Antibody Mutations at a Helical Surface of a PE Family Protein

A tryptophan stands out on the helical surface considered here, the only aromatic residue among many charged ones. The target is a PE family protein from Prauserella, possibly just one domain of it, and the binder is an antibody Fv. None of these binders has been made or tested; every structure and binding effect is a prediction.

Target sequence: MDLETAEGLVAKADWIVDQLEEQATIARELTSTQPPAEDPGSVHFNNVAVRMFELGADNVKAQWEHARAIAEKLRKALNVYKESDEQAGTDVKNAGGGDGGGLYN

Starting heavy and light chains: VH: EVQLVESGGGLVQPGGSLRLSCAASGFTLSLYYMHWVRQAPGKGLEWVASIYLPTGSTYYADSVKGRFTISADTSKNTAYLQMNSLRAEDTAVYYCARDSLLDISIYDALAYWGQGTLVTVSS VL: DIQMTQSPSSLSASVGDRVTITCRASQSISDYLAWYQQKPGKAPKLLIYSASSLQSGVPSRFSGSRSGTDFTLTISSLQPEDFATYYCQQNYMRPFTFGQGTKVEIK

Modelled complex:
Amino acid sequence: MDLETAEGLVAKADWIVDQLEEQATIARELTSTQPPAEDPGSVHFNNVAVRMFELGADNVKAQWEHARAIAEKLRKALNVYKESDEQAGTDVKNAGGGDGGGLYN
Amino acid sequence: EVQLVESGGGLVQPGGSLRLSCAASGFTLSLYYMHWVRQAPGKGLEWVASIYLPTGSTYYADSVKGRFTISADTSKNTAYLQMNSLRAEDTAVYYCARDSLLDISIYDALAYWGQGTLVTVSS
Amino acid sequence: DIQMTQSPSSLSASVGDRVTITCRASQSISDYLAWYQQKPGKAPKLLIYSASSLQSGVPSRFSGSRSGTDFTLTISSLQPEDFATYYCQQNYMRPFTFGQGTKVEIK
Repeated sequence: MDLETAEGLVAKADWIVDQLEEQATIARELTSTQPPAEDPGSVHFNNVAVRMFELGADNVKAQWEHARAIAEKLRKALNVYKESDEQAGTDVKNAGGGDGGGLYN
Repeated sequence: EVQLVESGGGLVQPGGSLRLSCAASGFTLSLYYMHWVRQAPGKGLEWVASIYLPTGSTYYADSVKGRFTISADTSKNTAYLQMNSLRAEDTAVYYCARDSLLDISIYDALAYWGQGTLVTVSS
Repeated sequence: DIQMTQSPSSLSASVGDRVTITCRASQSISDYLAWYQQKPGKAPKLLIYSASSLQSGVPSRFSGSRSGTDFTLTISSLQPEDFATYYCQQNYMRPFTFGQGTKVEIK
């Protein structure tokens, strides 16, 4: 997997985080629904609907956490890769002693 | 170690503007949500705005939507809150805060806070 | 919006007392509840996250619990440094709302 593909996966994960934030907002708004009438049947239907929307909102929040964890793990892995490449370049420069100033400073 | 330092607070007249800064150190801003939370004198805490730095996506409390803009300059590791059309009810200490990055169980909690900067909106 | 109703608004207690503060959410928020301590002139300090998990560096006399939409912060033996205002916050959905606060004062 090249660097461009890895960065593309990170961007996709972050986009999913944004989508789940948006859905969490929608889910919260749905929990405010009101019964269509005051009779006991309409009130019961509304209570069931609100409970179902609350369960959906809970699930969206859990998915958001998971997507954030994935995005962070991908970014951390990408950062470690970049640091290892930078360290290998540094080790070559220090081992070479080419500029004469490295280890004696 | 994580530090957040707010600045830019002061006295401003109603309808005026002010830009708050939150200078971050000990972590890279671009990896996190950053938040602004305010506290009116003698009152409780109110969430104001958030930014998800990896994408730049922003979110606002209804009381400030359209008037405040959260942003960041990752090259300076600094977040900002641009406050326009200020009202007396915006008078508060403004805190910047960071949620926790991938600690096993505290993704959403605000583990890191600055010391706050006072904004007073008065004629 | 999810309302967080915190009680009591204030209480007086002596060093060594067991103190209990409650917070009720207006709907289910799962375990997405944090507790903060704030001393005058200072930023809030995170004590408890995920309803019951103790933040690093916080003394074990602090604990949190959940029963449905009712959340409790308990200080098992109040110390002089615990006189402060305590806030709950739901971080389940935007807007992330706080309780009104509970001021714990020396008796």

Binder residues are marked heavy or light and numbered sequentially along each chain, without an antibody numbering scheme. Unmarked residues belong to the target. Each mutant is built from and compared with the reference, the best design so far. The first reference is the starting design, which cannot be placed on the target with confidence.

Is light R94→E, in CDR-L3, a gain, a loss or neutral for binding? A predicted loss. The mutation swaps a positive charge for a negative one, but neither version has a reliable pose, so contacts cannot explain the result.

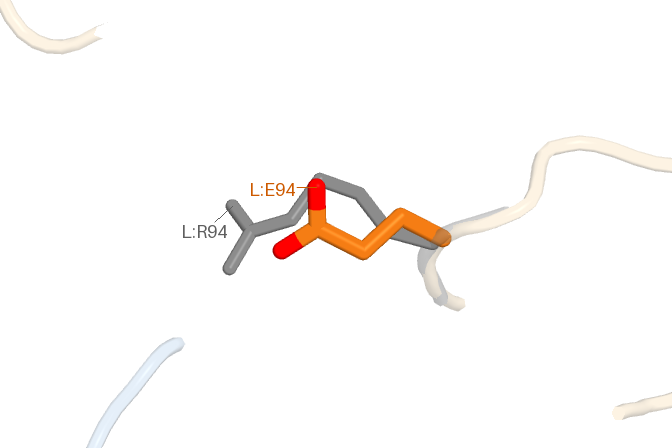
Light R94→E, with the old binder laid onto the new pose, the old side chain gray, the new one orange, and no target residues (blue in close-ups) near enough to draw. Dashes in these pictures mark polar contacts in a single prediction; some don't hold up in repeat predictions, and the text doesn't count them.

How does light S28→P, in CDR-L1, alter the interaction? The prediction leaves it about the same. Proline removes a hydroxyl and restricts the backbone, yet the binder's placement stays uncertain. The serine is kept.

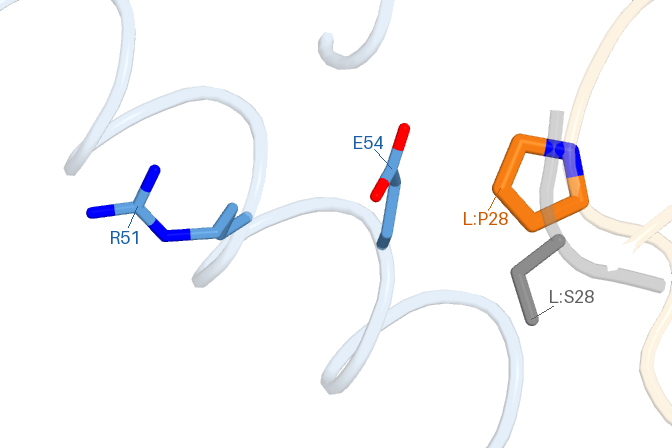
Light S28→P, with target R51 and E54.

Would light R94→L disrupt binding? Yes, the computed binding is poorer. Leucine offers a hydrophobic side chain in place of the charge, and there are still no dependable contacts to interpret.

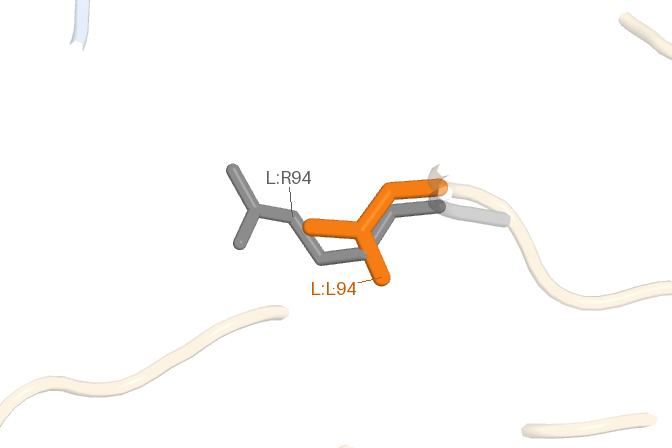
Light R94→L, with the old binder laid onto the new pose and no target residue near enough to draw.

Does heavy T55→N, in CDR-H2, weaken or strengthen the binder's grip? It is expected to weaken it. A branched side chain with a hydroxyl becomes an amide, but with both poses in doubt, no particular contact can be blamed.

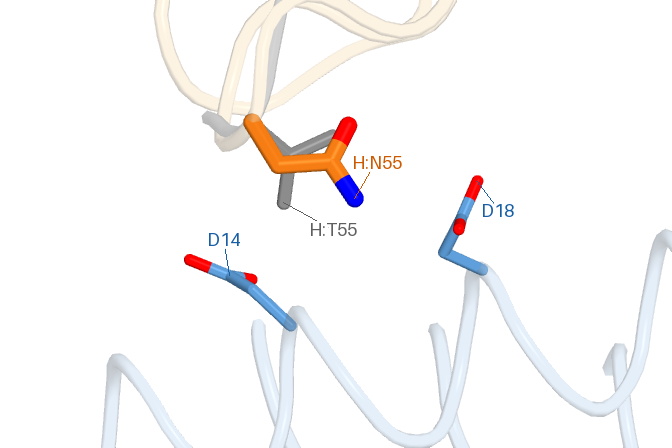
Heavy T55→N, with target D14 and D18.

Is the interaction likely to be reinforced by light R94→Y? No, it is predicted to be undermined. A large aromatic ring with a hydroxyl also leaves the binder without a settled position. The starting design remains the reference.

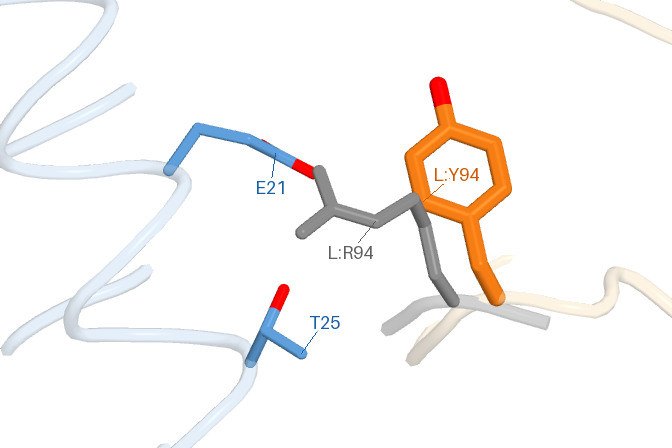
Light R94→Y, with target E21 and T25.

Does light R94→K damage the interface? No, it is predicted to benefit binding, and a credible pose appears for the first time. The lysine forms a salt bridge with E21, while its backbone hydrogen-bonds to R28. Arginine is positive too, so charge cannot be the whole explanation; lysine's compact amino group may fit better than a broad guanidinium. This mutant becomes the reference.

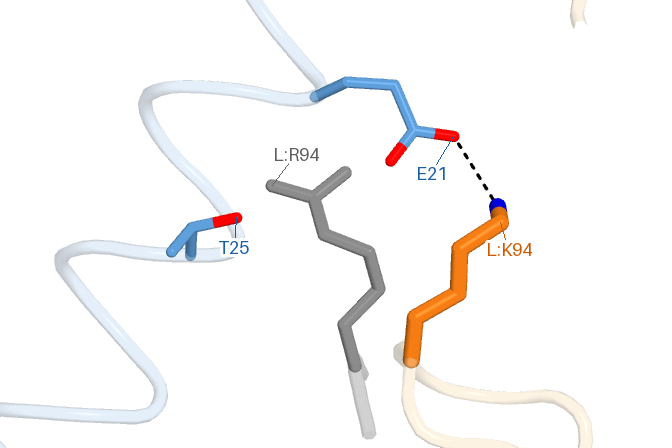
Light R94→K, with target E21 and T25.

Does light K94→A count as a gain, a loss or neutral? A large loss, by prediction. The pose becomes unreliable again. Alanine keeps the backbone groups but cannot pair with E21, which suggests that the lysine side chain helps hold the binder in place.

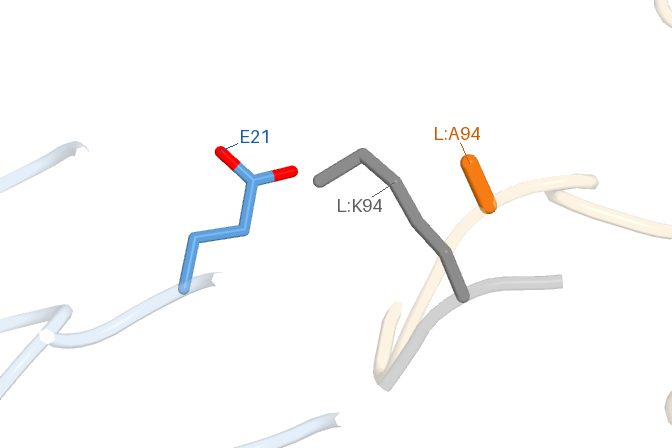
Light K94→A, with target E21.

What does heavy Y33→I, in CDR-H1, do to the interaction? It greatly diminishes the modelled interaction. The tyrosine hydrogen-bonds to E21 and W64 and lies against W64 and R68, whereas the mutant has no clear placement. Isoleucine lacks both the hydroxyl and the flat ring, and either could matter.

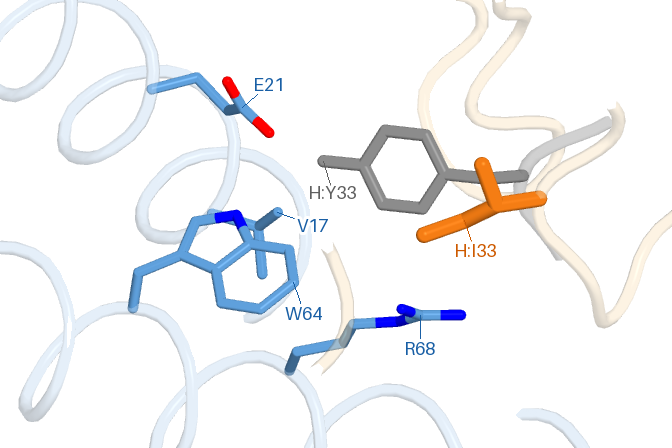
Heavy Y33→I, laid onto the reference pose, with target V17, E21, W64 and R68.

Would light Y32→F together with light M93→W disrupt binding? Yes, predicted binding is disrupted, and the pose turns uncertain. In the reference, light Y32 of CDR-L1 rests against K61 and E65 and hydrogen-bonds to E65, while light M93 of CDR-L3 touches R28. Phenylalanine lacks the hydroxyl and tryptophan adds considerable bulk, but their effects cannot be separated.

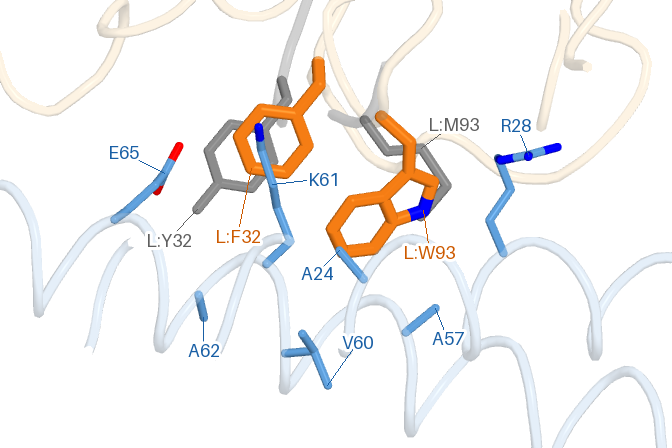
Light Y32→F and light M93→W, with target residues including R28, A57, K61 and E65.

Is the grip weaker or stronger with both heavy T55→N and light Y92→G? Far weaker in the prediction, with no trustworthy pose left. Heavy T55 touches D14 and D18 and hydrogen-bonds to D18. Light Y92, in CDR-L3, lies along A57, D58 and K61 and makes hydrogen bonds with all three, several involving backbone atoms. Glycine removes that whole side chain, but the heavy mutation was already unfavorable in the starting design, so both may contribute.

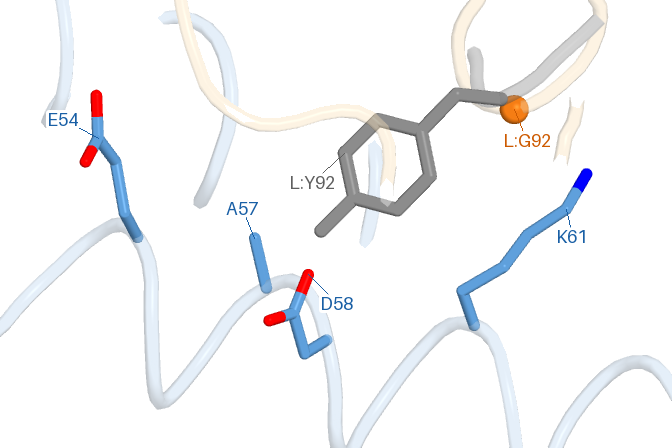
Light Y92→G, laid onto the reference pose, with target E54, A57, D58 and K61.

Is light M93→F likely to reinforce the interaction? Yes, the prediction has it reinforced. Methionine reaches only R28, while phenylalanine also meets A24, A27 and A57. These small alanines plausibly leave a shallow hydrophobic hollow that suits a benzene ring. Size alone may not be the key, since the pair containing the larger tryptophan fared worse. This mutant is the new reference.

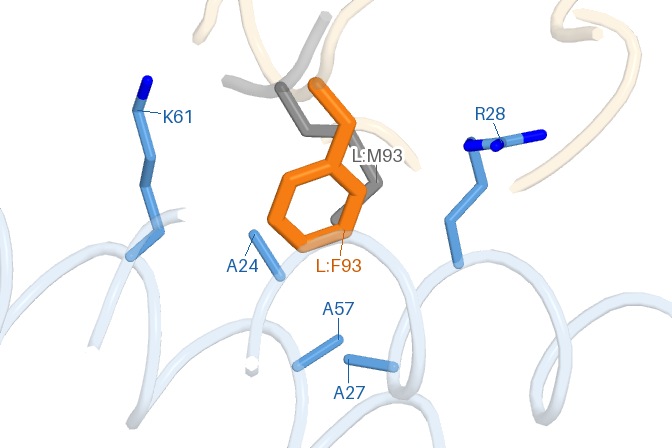
Light M93→F, with target A24, A27, R28, A57 and K61.

Does light S28→Y harm the interface? No, binding is expected to hold about level. Serine touches E54; tyrosine keeps that contact, reaches D58 and hydrogen-bonds to it. Extra contacts need not pay off, perhaps because exposed polar groups are already well served by water. The reference stays.

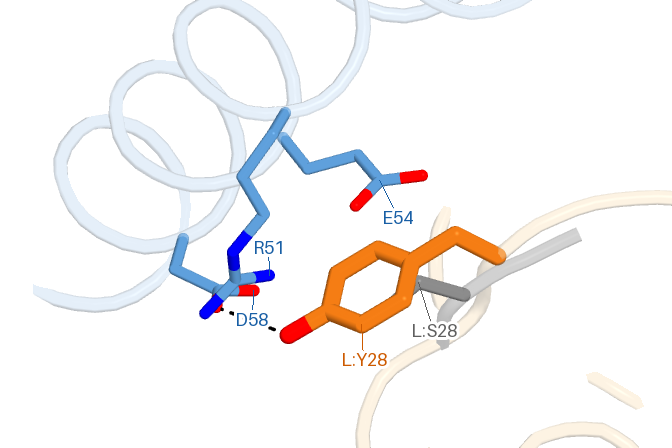
Light S28→Y, with target R51, E54 and D58.

Are heavy L31→P and light S28→Y together a gain, a loss or neutral? A computed gain. In CDR-H1, heavy L31 touches R75 and hydrogen-bonds to it through the backbone; the proline instead makes a backbone hydrogen bond to R68 and touches E72. Light Y28 again reaches D58. Elsewhere, heavy Y33 gains packing against E21, and heavy L101 against E72. Since light S28→Y did little alone, the heavy mutation is the likelier cause, though it is not tried by itself. Both enter the reference.

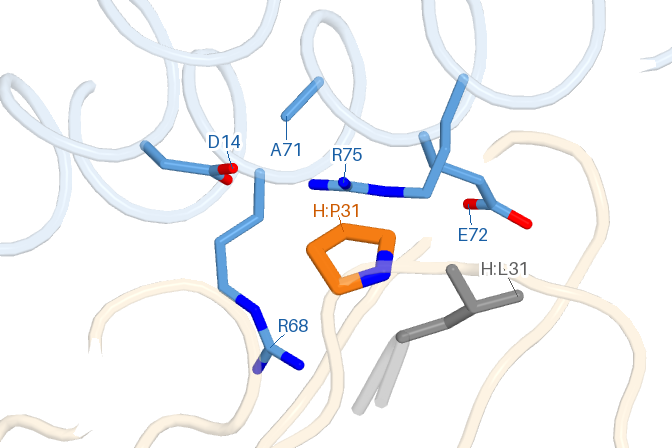
Heavy L31→P, with target residues including R68, E72 and R75.

How does heavy P31→Q change the interaction? The modelled interaction is essentially unaltered. Glutamine gives up the R68 hydrogen bond and the E72 contact and leans on R75, as leucine did. Neither proline's rigidity nor that bond seems essential, so the contacts leave the previous gain unexplained. The proline stays.

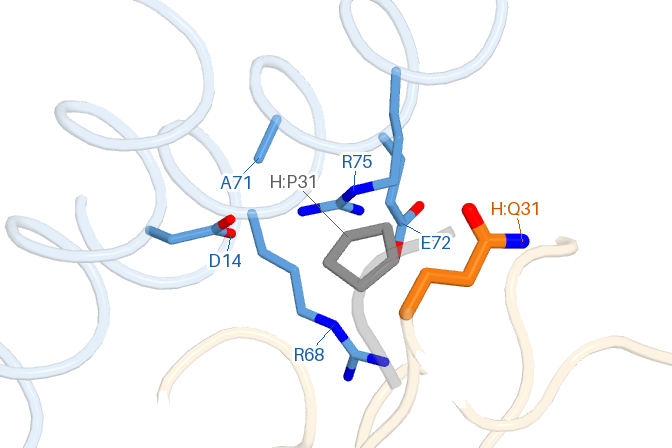
Heavy P31→Q, with target residues including R68, E72 and R75.

Would combining light Y32→F with light K94→G disrupt binding? Yes, severely, according to the prediction, and the binder can no longer be placed reliably. The mutations remove the hydroxyl that bonds to E65 and the charge that pairs with E21. The earlier alanine mutant suggests that losing the lysine could be enough, so the hydroxyl's own importance remains open.

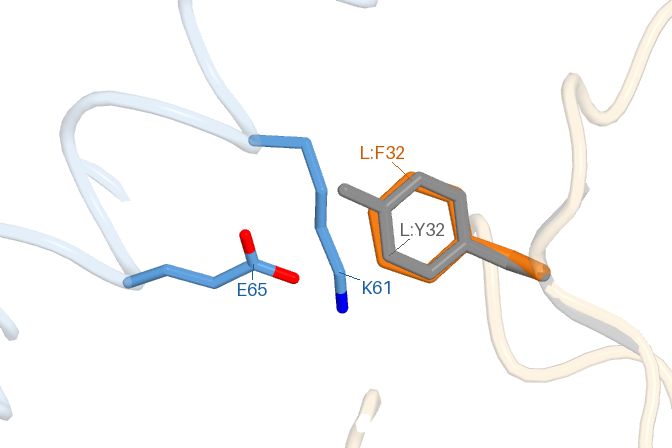
Light Y32→F, laid onto the reference pose, with target K61 and E65.

Does heavy L102→G, in CDR-H3, loosen or tighten the grip? It is predicted to tighten it. Leucine only grazes E72, and glycine makes no lasting contact. Around them, heavy Y52 and heavy L101 gain packing against R68, while heavy Y33 loses its packing against E21 and heavy D108 its packing against W64. Less bulk or a more flexible backbone may let the loops settle around R68. The mutant becomes the reference.

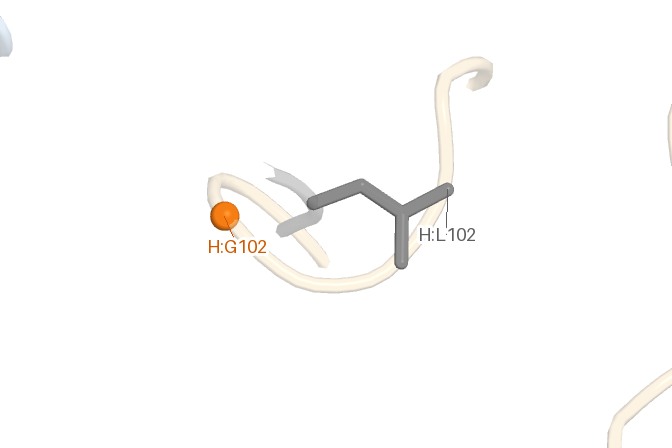
Heavy L102→G, with no target residue near enough to draw.

Is reverting with light Y28→S likely to reinforce the interaction? No, the prediction leaves it much as it is. Serine keeps the E54 contact and loses the packing and hydrogen bond with D58, again suggesting that those contribute little. The reference keeps its tyrosine.

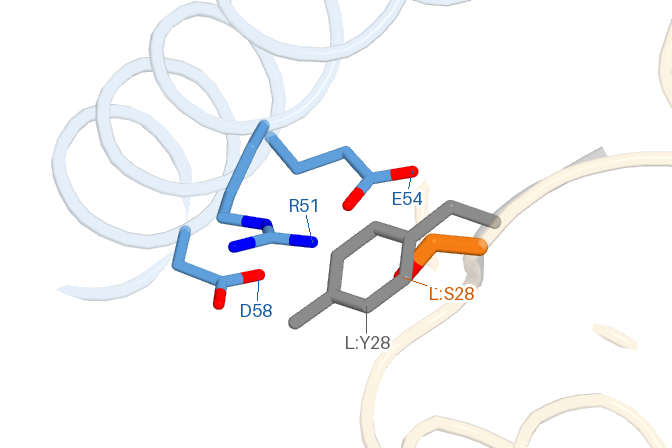
Light Y28→S, with target R51, E54 and D58.

The best design overall carries heavy L31→P and L102→G with light S28→Y, M93→F and R94→K. Its predicted binding is far better than that of the start, although confidence in its interface is only moderate.

Final heavy and light chains: VH: EVQLVESGGGLVQPGGSLRLSCAASGFTLSPYYMHWVRQAPGKGLEWVASIYLPTGSTYYADSVKGRFTISADTSKNTAYLQMNSLRAEDTAVYYCARDSLGDISIYDALAYWGQGTLVTVSS VL: DIQMTQSPSSLSASVGDRVTITCRASQYISDYLAWYQQKPGKAPKLLIYSASSLQSGVPSRFSGSRSGTDFTLTISSLQPEDFATYYCQQNYFKPFTFGQGTKVEIK

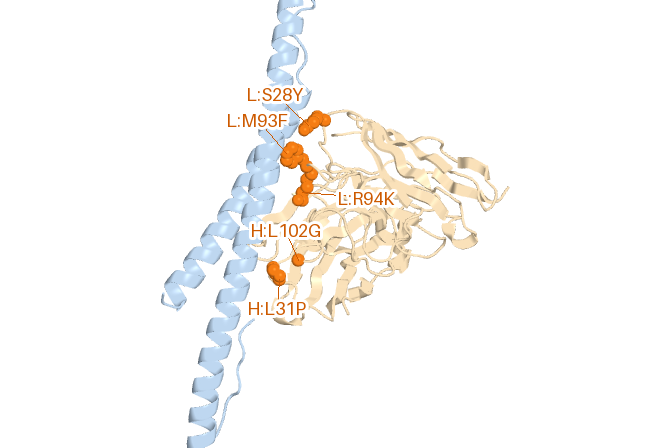
The final complex, with the target pale blue, the binder pale orange and side chains that differ from the start as orange spheres.

Against this target, the predictions most clearly favor a lysine at light 94 to pair with E21, and a tyrosine at heavy 33 to lie against W64 and R68 while hydrogen-bonding to E21 and W64. They also favor phenylalanine at light 93, over the alanine patch beside R28, and glycine over leucine at heavy 102.

The modelled interface further draws on light Y92 at D58 and K61, light Y32 at E65 and heavy T55 at D18, though the two tyrosines are only ever changed alongside other mutations. Salt bridges from heavy D99 to R68 and heavy D108 to K61 add charge pairing that no mutant probes. There is more freedom at light 28, where serine, proline and tyrosine fare alike, and at heavy 31, where glutamine can stand in for proline.

The predictions argue against trading light K94 for anything else tried, even arginine, and against isoleucine at heavy 33 or asparagine at heavy 55. They also caution against judging a mutation by contacts alone: an added hydrogen bond can bring nothing, and removing a side chain can help.